Redesigning a nanobody against nucleoside-triphosphatase THEP1

The starting design was a nanobody (VHH) that lay against THEP1 from Rhodobacterales, using CDR2, CDR3 and part of its framework. All structures and binding effects here were inferred by computation, not observed in experiments.

Target: MTLGYILAETRGEADRLLAELAARLQGEGRVVAGVVQSRAPSPGAHPCDMELAVLPEGPEIGISQRLGGGARGCRLDPASLEDAAVAVSARLSAGAEVLILNKFGAHEGSGRGFCPVLALALEQGIPALTAVNPRNLESFLAFTGGLETRLEADAHALHAWVEAALAR

Starting nanobody: EVQLQASGGGLVQPGGSLRLSCAASGITVSTVIMSWYRQAPGKQREVVATIFGSGTTIYQDSVEGRFTISRDMAKNTVYLQMNSLKPEDTAVYFCNARDFQSGLSQYWGQGTQVTVSS

The two are predicted to dock like this:
Amino acid sequence: MTLGYILAETRGEADRLLAELAARLQGEGRVVAGVVQSRAPSPGAHPCDMELAVLPEGPEIGISQRLGGGARGCRLDPASLEDAAVAVSARLSAGAEVLILNKFGAHEGSGRGFCPVLALALEQGIPALTAVNPRNLESFLAFTGGLETRLEADAHALHAWVEAALAR
Amino acid sequence: EVQLQASGGGLVQPGGSLRLSCAASGITVSTVIMSWYRQAPGKQREVVATIFGSGTTIYQDSVEGRFTISRDMAKNTVYLQMNSLKPEDTAVYFCNARDFQSGLSQYWGQGTQVTVSS
Repeated sequence: MTLGYILAETRGEADRLLAELAARLQGEGRVVAGVVQSRAPSPGAHPCDMELAVLPEGPEIGISQRLGGGARGCRLDPASLEDAAVAVSARLSAGAEVLILNKFGAHEGSGRGFCPVLALALEQGIPALTAVNPRNLESFLAFTGGLETRLEADAHALHAWVEAALAR
Repeated sequence: EVQLQASGGGLVQPGGSLRLSCAASGITVSTVIMSWYRQAPGKQREVVATIFGSGTTIYQDSVEGRFTISRDMAKNTVYLQMNSLKPEDTAVYFCNARDFQSGLSQYWGQGTQVTVSS
């Protein structure tokens, strides 16, 4: 059982790497569960708008809610997040080989969001990969308790790590 | 309130065995993730063994095959059986409980010293 992560230091890079990894693994015949970013925010859009694709075959969902003026950050839509987590958990139980989650964010740092999905993958020995913003790293390491592996933000390194974890 | 009481440490010769115990109250050991960590002088605390609510176990590579984590549900206690002990295993050992369903609550026991020396 292994859990890999990359630090999301460059805007959009981790999202692209994880979405591309998921597509590559699916094209190679792997059963991939998880959530990846399906659309980068456009210029001029509300800063909190985002869409995620639930793997392997949708749906696309919005999981951000806008906060009022003066509020710090974006609030996750709990209903959409719960629906996605249920779908991903079901796909893990149905025989997914790899879990890819687009990020471990502030919601996960409080023990919500996709934390139960990550815990399930760890327990079942399913290789899991996510991205962590540096500001959430301390919370992530507290969650993982030393079970994690830091990976380079590099498409080849990520794919090689997944294949090695699957060969075990 | 949640309490974890670790015990069973001591001085042992290389190749010897010890069994650590972690008695829990305020939580049920089968509903959380239980782990043993160790901290050697001057080093960071590291996880050595974990048992999930389902009973699934995982180990740090350096202890796999020598250490066994287990639990007794009736006593609400988690154990670490340490065989073939090496000087490198000398550390303070801590038990830990994590509950991913209660806002990522984490609890630590007091440490118990394990010393492996000839």

Numbering is sequential along each chain, not an antibody scheme. Binder framework residues Tyr37 and Val47, with CDR2 Ile58, covered the target's Gly145–Leu147 loop. CDR2 also met the helix carrying target Leu122 and Glu123, while CDR3 rested on target Ala119 and Phe143. Every substitution below is in the binder.

1. Phe52→Lys/Phe100→His/Leu104→His replaced CDR2 contacts with target Leu122 and Glu123, and CDR3 contacts with target Ala119 and Phe143. Predicted binding was weaker than for the start, and no reliable pose emerged. Three polar replacements probably suited this largely hydrophobic surface poorly.

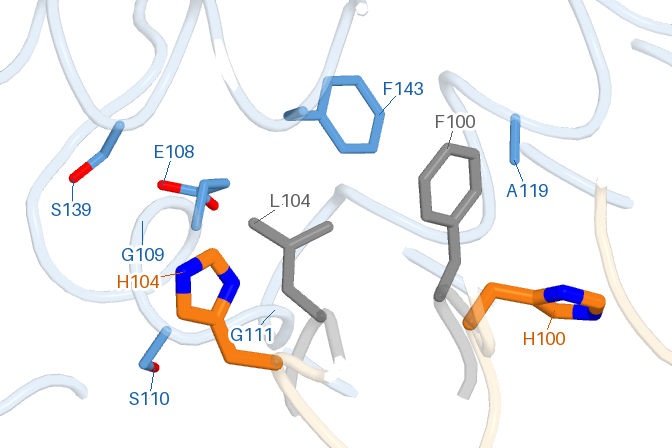
Leu104→His and Phe100→His overlaid on the earlier pose near target Ala119 and Phe143, with old side chains gray, new ones orange and target residues blue. Here and below, any dashes link polar atoms that lie close in one sampled model; only those that persist from model to model count as bonds in the text.

2. Thr56→Ala/Gln101→Arg/Leu104→Ile changed a CDR2 residue resting on target Glu123, a CDR3 residue without steady contact, and a partner of target Phe143. Predicted affinity increased, making this the current lead. Ala56 only grazed target Glu123, Ile104 brushed target Phe104, Ser139 and Phe143, and Arg101 stayed free. These light contacts don't explain the gain.

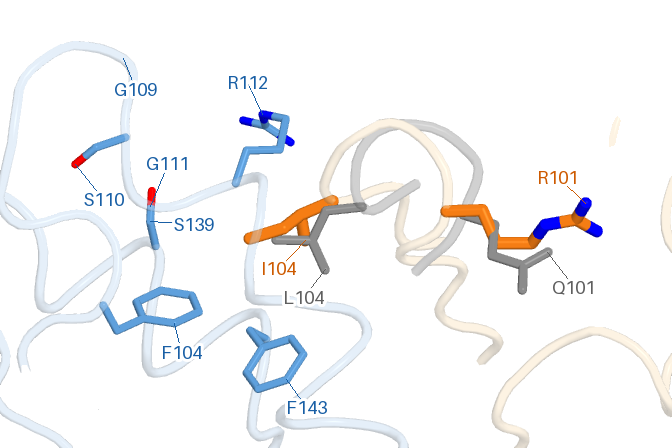
Leu104→Ile and Gln101→Arg with target Phe104, Ser139 and Phe143.

3. Thr50→Glu/Ser102→Asn altered a CDR2 residue skimming target Leu147 and a CDR3 residue with no regular partner. The result was a predicted loss against the current lead, with an uncertain pose. Burying a carboxylate beside leucine may have been costly.

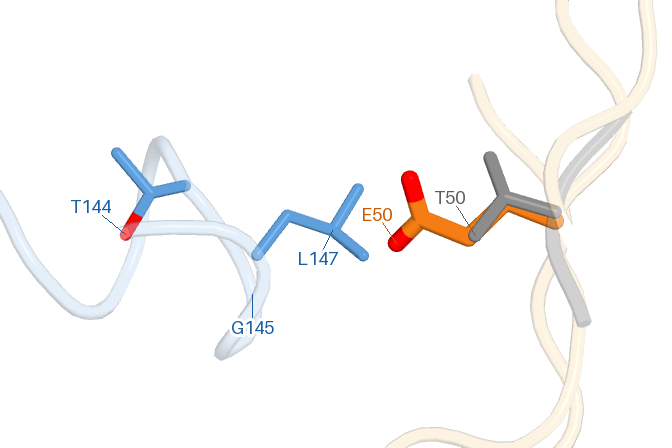
Thr50→Glu with target Thr144, Gly145 and Leu147.

4. Gly53→Ala/Ser54→Arg came in CDR2, where Gly53 had no steady contact and Ser54 hydrogen-bonded to target Glu123. Predicted affinity was essentially unchanged, so the lead stayed. Arg54 lay against that glutamate and bonded to it through its own backbone, while Ala53 just reached it. The added positive charge brought no evident benefit.

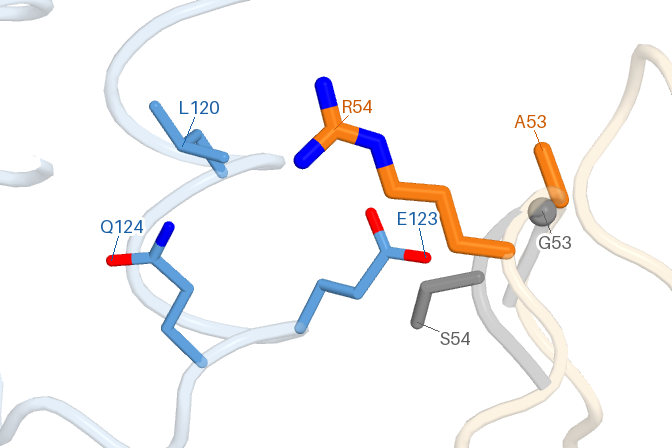
Ser54→Arg and Gly53→Ala with target Leu120, Glu123 and Gln124.

5. Phe52→Asn/Gly53→Asn replaced the ring on target Leu122 and Glu123, plus its noncontacting neighbor. This variant was expected to be a much weaker binder and could not be placed reliably. A small amide presumably could not cover the leucine as phenylalanine had.

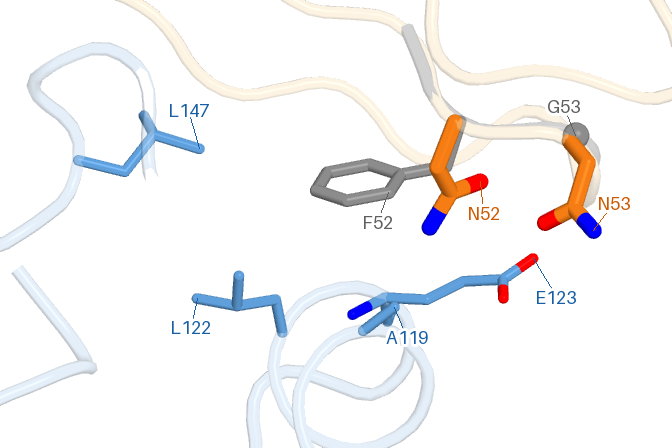
Phe52→Asn and Gly53→Asn overlaid on the earlier pose near target Leu122 and Glu123.

6. Val29→Phe/Phe100→Trp changed a CDR1 residue off the interface and the CDR3 ring on target Phe143. Predicted binding was stronger, and both were carried forward. Trp100 spanned target Cys115, Pro116, Ala119 and Phe143, while Phe29 found no partner. The indole's wider hydrophobic coverage was the likely contributor.

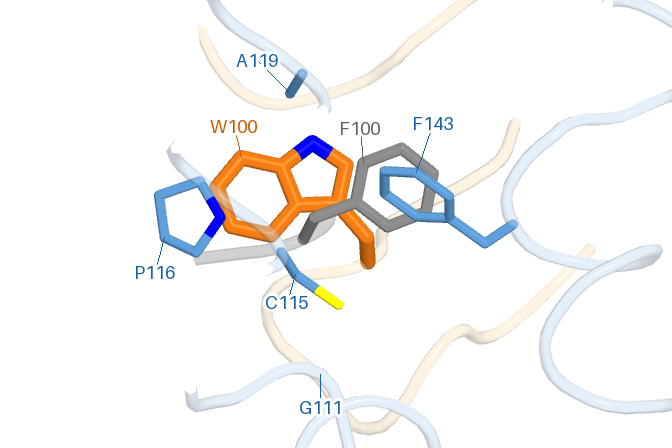
Phe100→Trp with target Cys115, Pro116, Ala119 and Phe143.

7. Ser102→Gly removed a CDR3 side chain that had no lasting target contact. This gave a predicted gain and became the current lead. Gly102 itself only brushed target Ser110, but binder Gly103 formed a backbone hydrogen bond there and Ile104 sat more snugly. Glycine's flexibility may have let the loop settle.

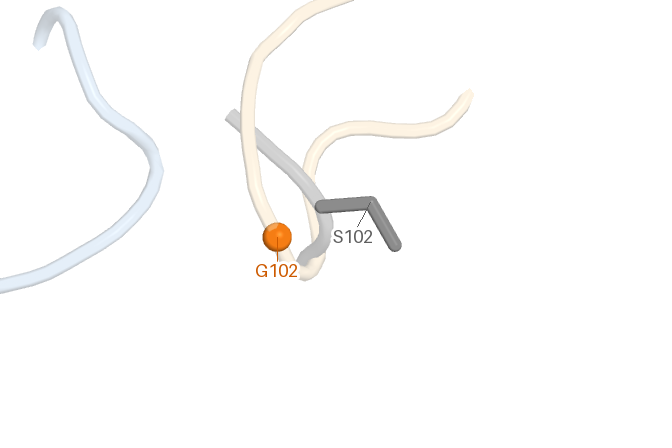
Ser102→Gly, with no target residue close enough to draw.

8. Trp100→Leu replaced the indole spanning target Cys115, Pro116, Ala119 and Phe143. Predicted affinity decreased sharply. Leu100 retained only target Phe143, and binder Ile58 lost target Leu147, although binder Arg98 gained a bond to the target's Thr144 backbone. In this pose, leucine was apparently too small to cover the patch.

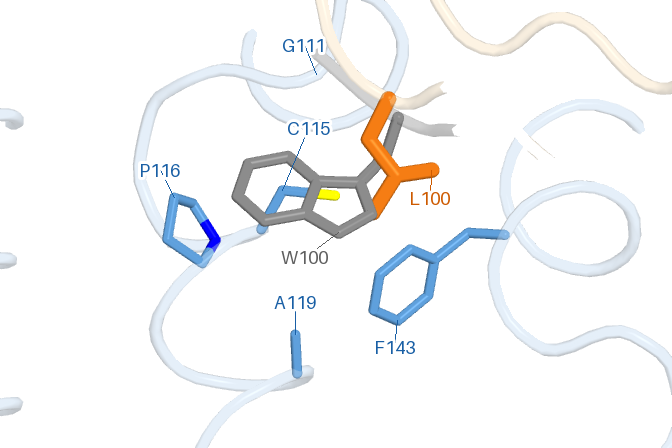
Trp100→Leu with target Cys115, Pro116, Ala119 and Phe143.

9. Ala56→Leu/Ile104→Phe enlarged one residue grazing target Glu123 and another nestled against target Gly109, Ser139, Ala142 and Phe143. A large predicted loss followed, with no dependable pose. Crowding at either site was plausible.

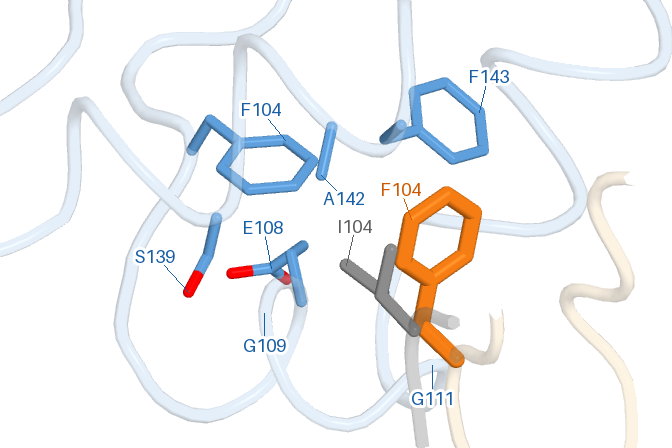
Ile104→Phe with target Gly109, Ser139, Ala142 and Phe143.

10. Phe52→Arg/Gly102→Met/Ile104→Leu changed the ring on target Leu122 and Glu123, the glycine near target Ser110, and the isoleucine beside target Ala142 and Phe143. Predicted binding was far weaker, and the placement was doubtful. The variant gave up both an aromatic contact and a helpful glycine, so either could have mattered.

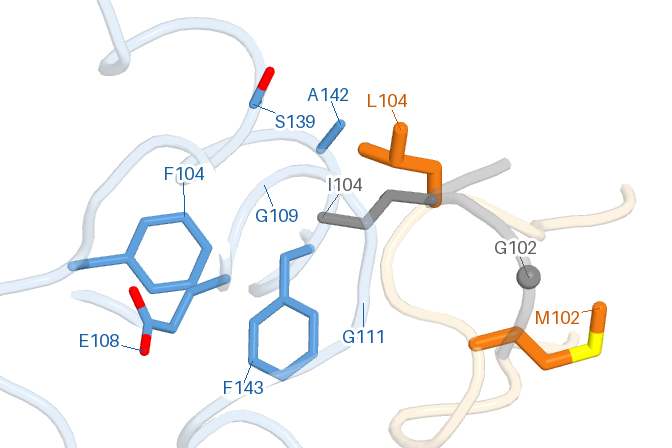
Ile104→Leu and Gly102→Met with target Gly109, Ser139, Ala142 and Phe143.

11. Arg98→His/Gly103→Leu altered two CDR3 hydrogen-bonding residues. Arg98 had bonded to the target's Phe143 backbone and touched target Gly145, while Gly103 paired backbones with target Ser110. Predicted affinity decreased steeply, without a trustworthy pose. Histidine may have lacked the reach, or leucine may have distorted the loop.

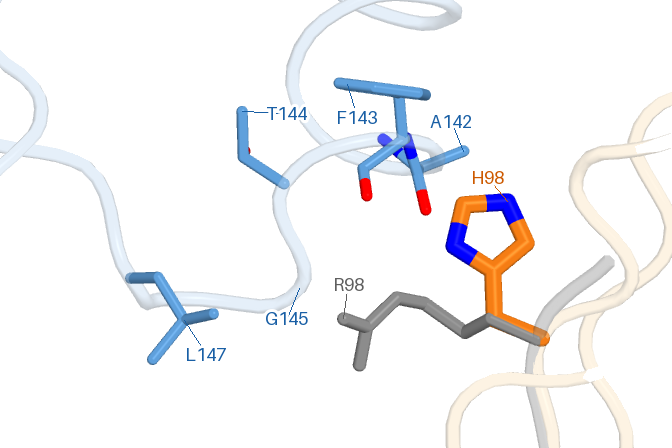
Arg98→His overlaid on the earlier pose near target Phe143 and Gly145.

12. Trp100→Phe restored the original ring against target Cys115, Pro116, Ala119 and Phe143. It was expected to be a weaker binder than the current lead. Phe100 kept these partners except Cys115, and binder Ile58 again left target Leu147. The order of tryptophan, phenylalanine, then leucine suggested that ring area mattered in this pose.

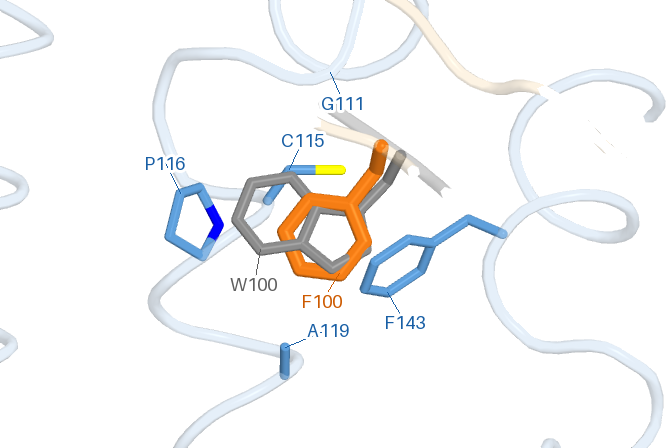
Trp100→Phe with target Cys115, Pro116, Ala119 and Phe143.

13. Phe52→Trp/Trp100→Leu changed the CDR2 ring on target Leu122 and Glu123 together with the CDR3 ring stretching from target Cys115 to Phe143. Predicted affinity increased, and the pair entered the lead. The pose shifted. Trp52 covered target Ala119, Leu122 and Phe143 and hydrogen-bonded to the Phe143 backbone, while Leu100 moved onto target Ser110, Gly111, Ala142 and Phe143. Binder Ile33, Val47 and Ala56 gained packing, whereas Tyr37 and Arg98 lost some contacts. Since Leu100 alone was a large predicted loss, Trp52 made the difference, probably by taking over the hydrophobic patch from another direction.

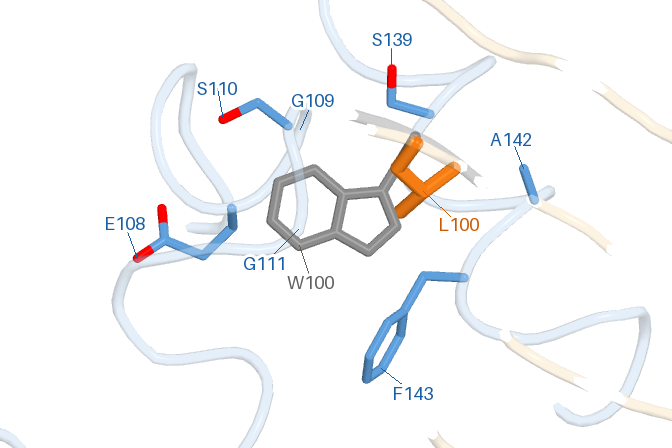
Trp100→Leu near target Ser110, Gly111, Ala142 and Phe143, with the old binder overlaid on the new pose.

14. Ser54→Tyr/Leu100→His replaced a serine skimming target Ala119 and the leucine on target Ser110, Gly111, Ala142 and Phe143. Predicted binding was much weaker. Yet Tyr54 reached target Cys115, Pro116 and Ala119, and His100 hydrogen-bonded to target Ser139 and the Glu108 backbone. Binder Val47 lost target Gly146 and Ile104 lost target Ala142. The new bonds perhaps failed to repay the cost of burying histidine.

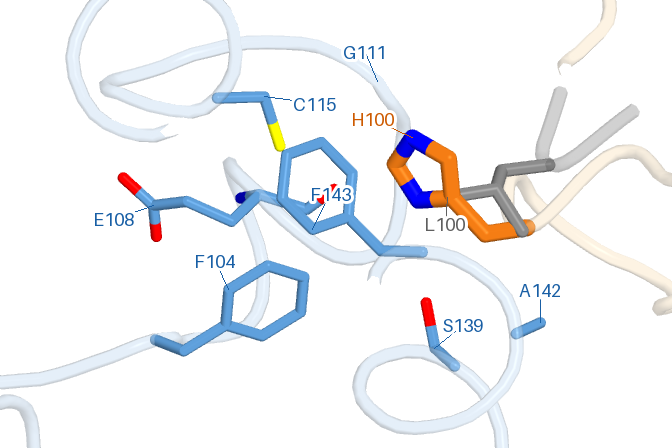
Leu100→His with target Glu108, Ser139, Ala142 and Phe143.

15. Ser54→Pro/Thr57→Arg changed the CDR2 serine near target Ala119 and a threonine bonded to target Glu123 through both backbone and side chain. The predicted loss was large and the pose unresolved. Proline may have bent the loop, or arginine may not have reproduced threonine's short-range bond.

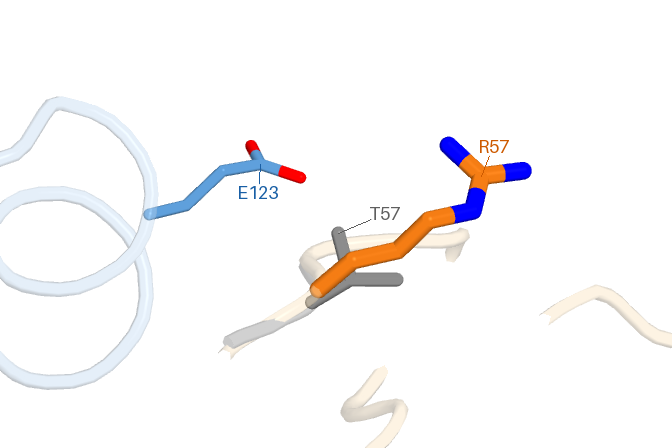
Thr57→Arg overlaid on the earlier pose beside target Glu123.

16. Tyr59→Asn/Ile104→Val altered a CDR2 residue without steady contact and the CDR3 residue on target Glu138, Ser139 and Ala142. The variant was expected to be a stronger binder and became the current lead. Val104 kept the same partners, Asn59 had none, and binder Trp52 added target Leu147. Slightly closer seating was possible, but neither substitution was tested alone.

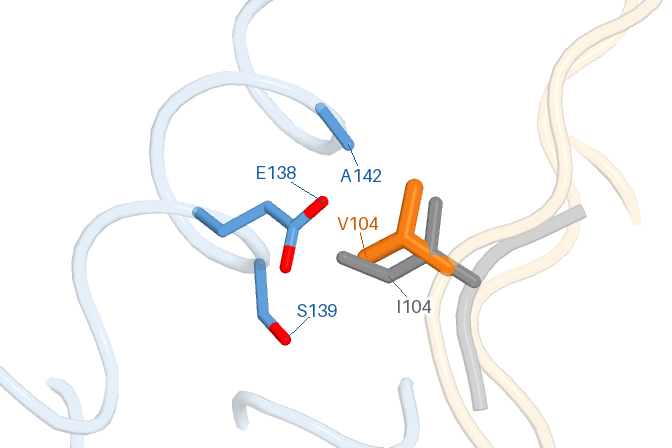
Ile104→Val with target Glu138, Ser139 and Ala142.

Variant 16 was the best overall, with a confidently modelled interface and far stronger predicted binding than the start. It carried Val29→Phe/Phe52→Trp/Thr56→Ala/Tyr59→Asn/Phe100→Leu/Gln101→Arg/Ser102→Gly/Leu104→Val.

Final nanobody: EVQLQASGGGLVQPGGSLRLSCAASGITFSTVIMSWYRQAPGKQREVVATIWGSGATINQDSVEGRFTISRDMAKNTVYLQMNSLKPEDTAVYFCNARDLRGGVSQYWGQGTQVTVSS

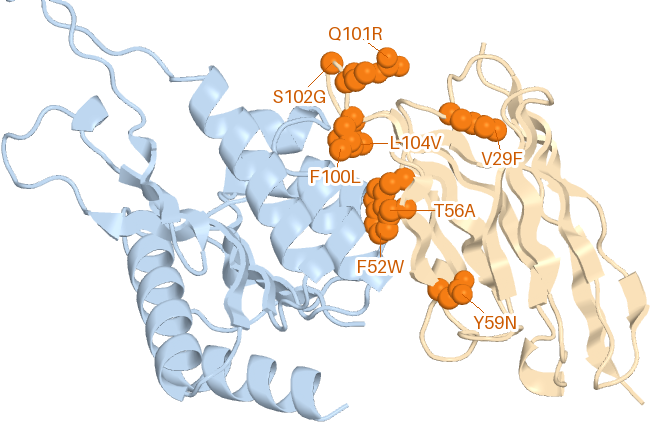
The final complex, target pale blue and binder pale orange, with side chains that differ from the start as orange spheres.

The predictions favor covering the target's hydrophobic Ala119, Leu122, Phe143 and Leu147 with a large aromatic, best supplied by binder Trp52. Binder position 100 then accommodates leucine, but prefers tryptophan when 52 is phenylalanine. They also favor a compact branched side chain at binder 104 against target Glu138, Ser139 and Ala142, glycine at binder 102, and aliphatic binder residues Val47 and Ile58 over target Leu147. Polar anchoring comes from binder Tyr37, Asp61 and Arg98, bonding to the backbones of target Gly145, Met1 and Ala142 respectively, and from binder Thr57 at target Glu123.

The predictions argue against shrinking binder 100 without Trp52. Less certainly, because these changes came in combinations, they disfavor polar or charged replacements at binder 52 and 100, a carboxylate at 50, added bulk at 56 or 102–104, and replacing Thr57 or Arg98.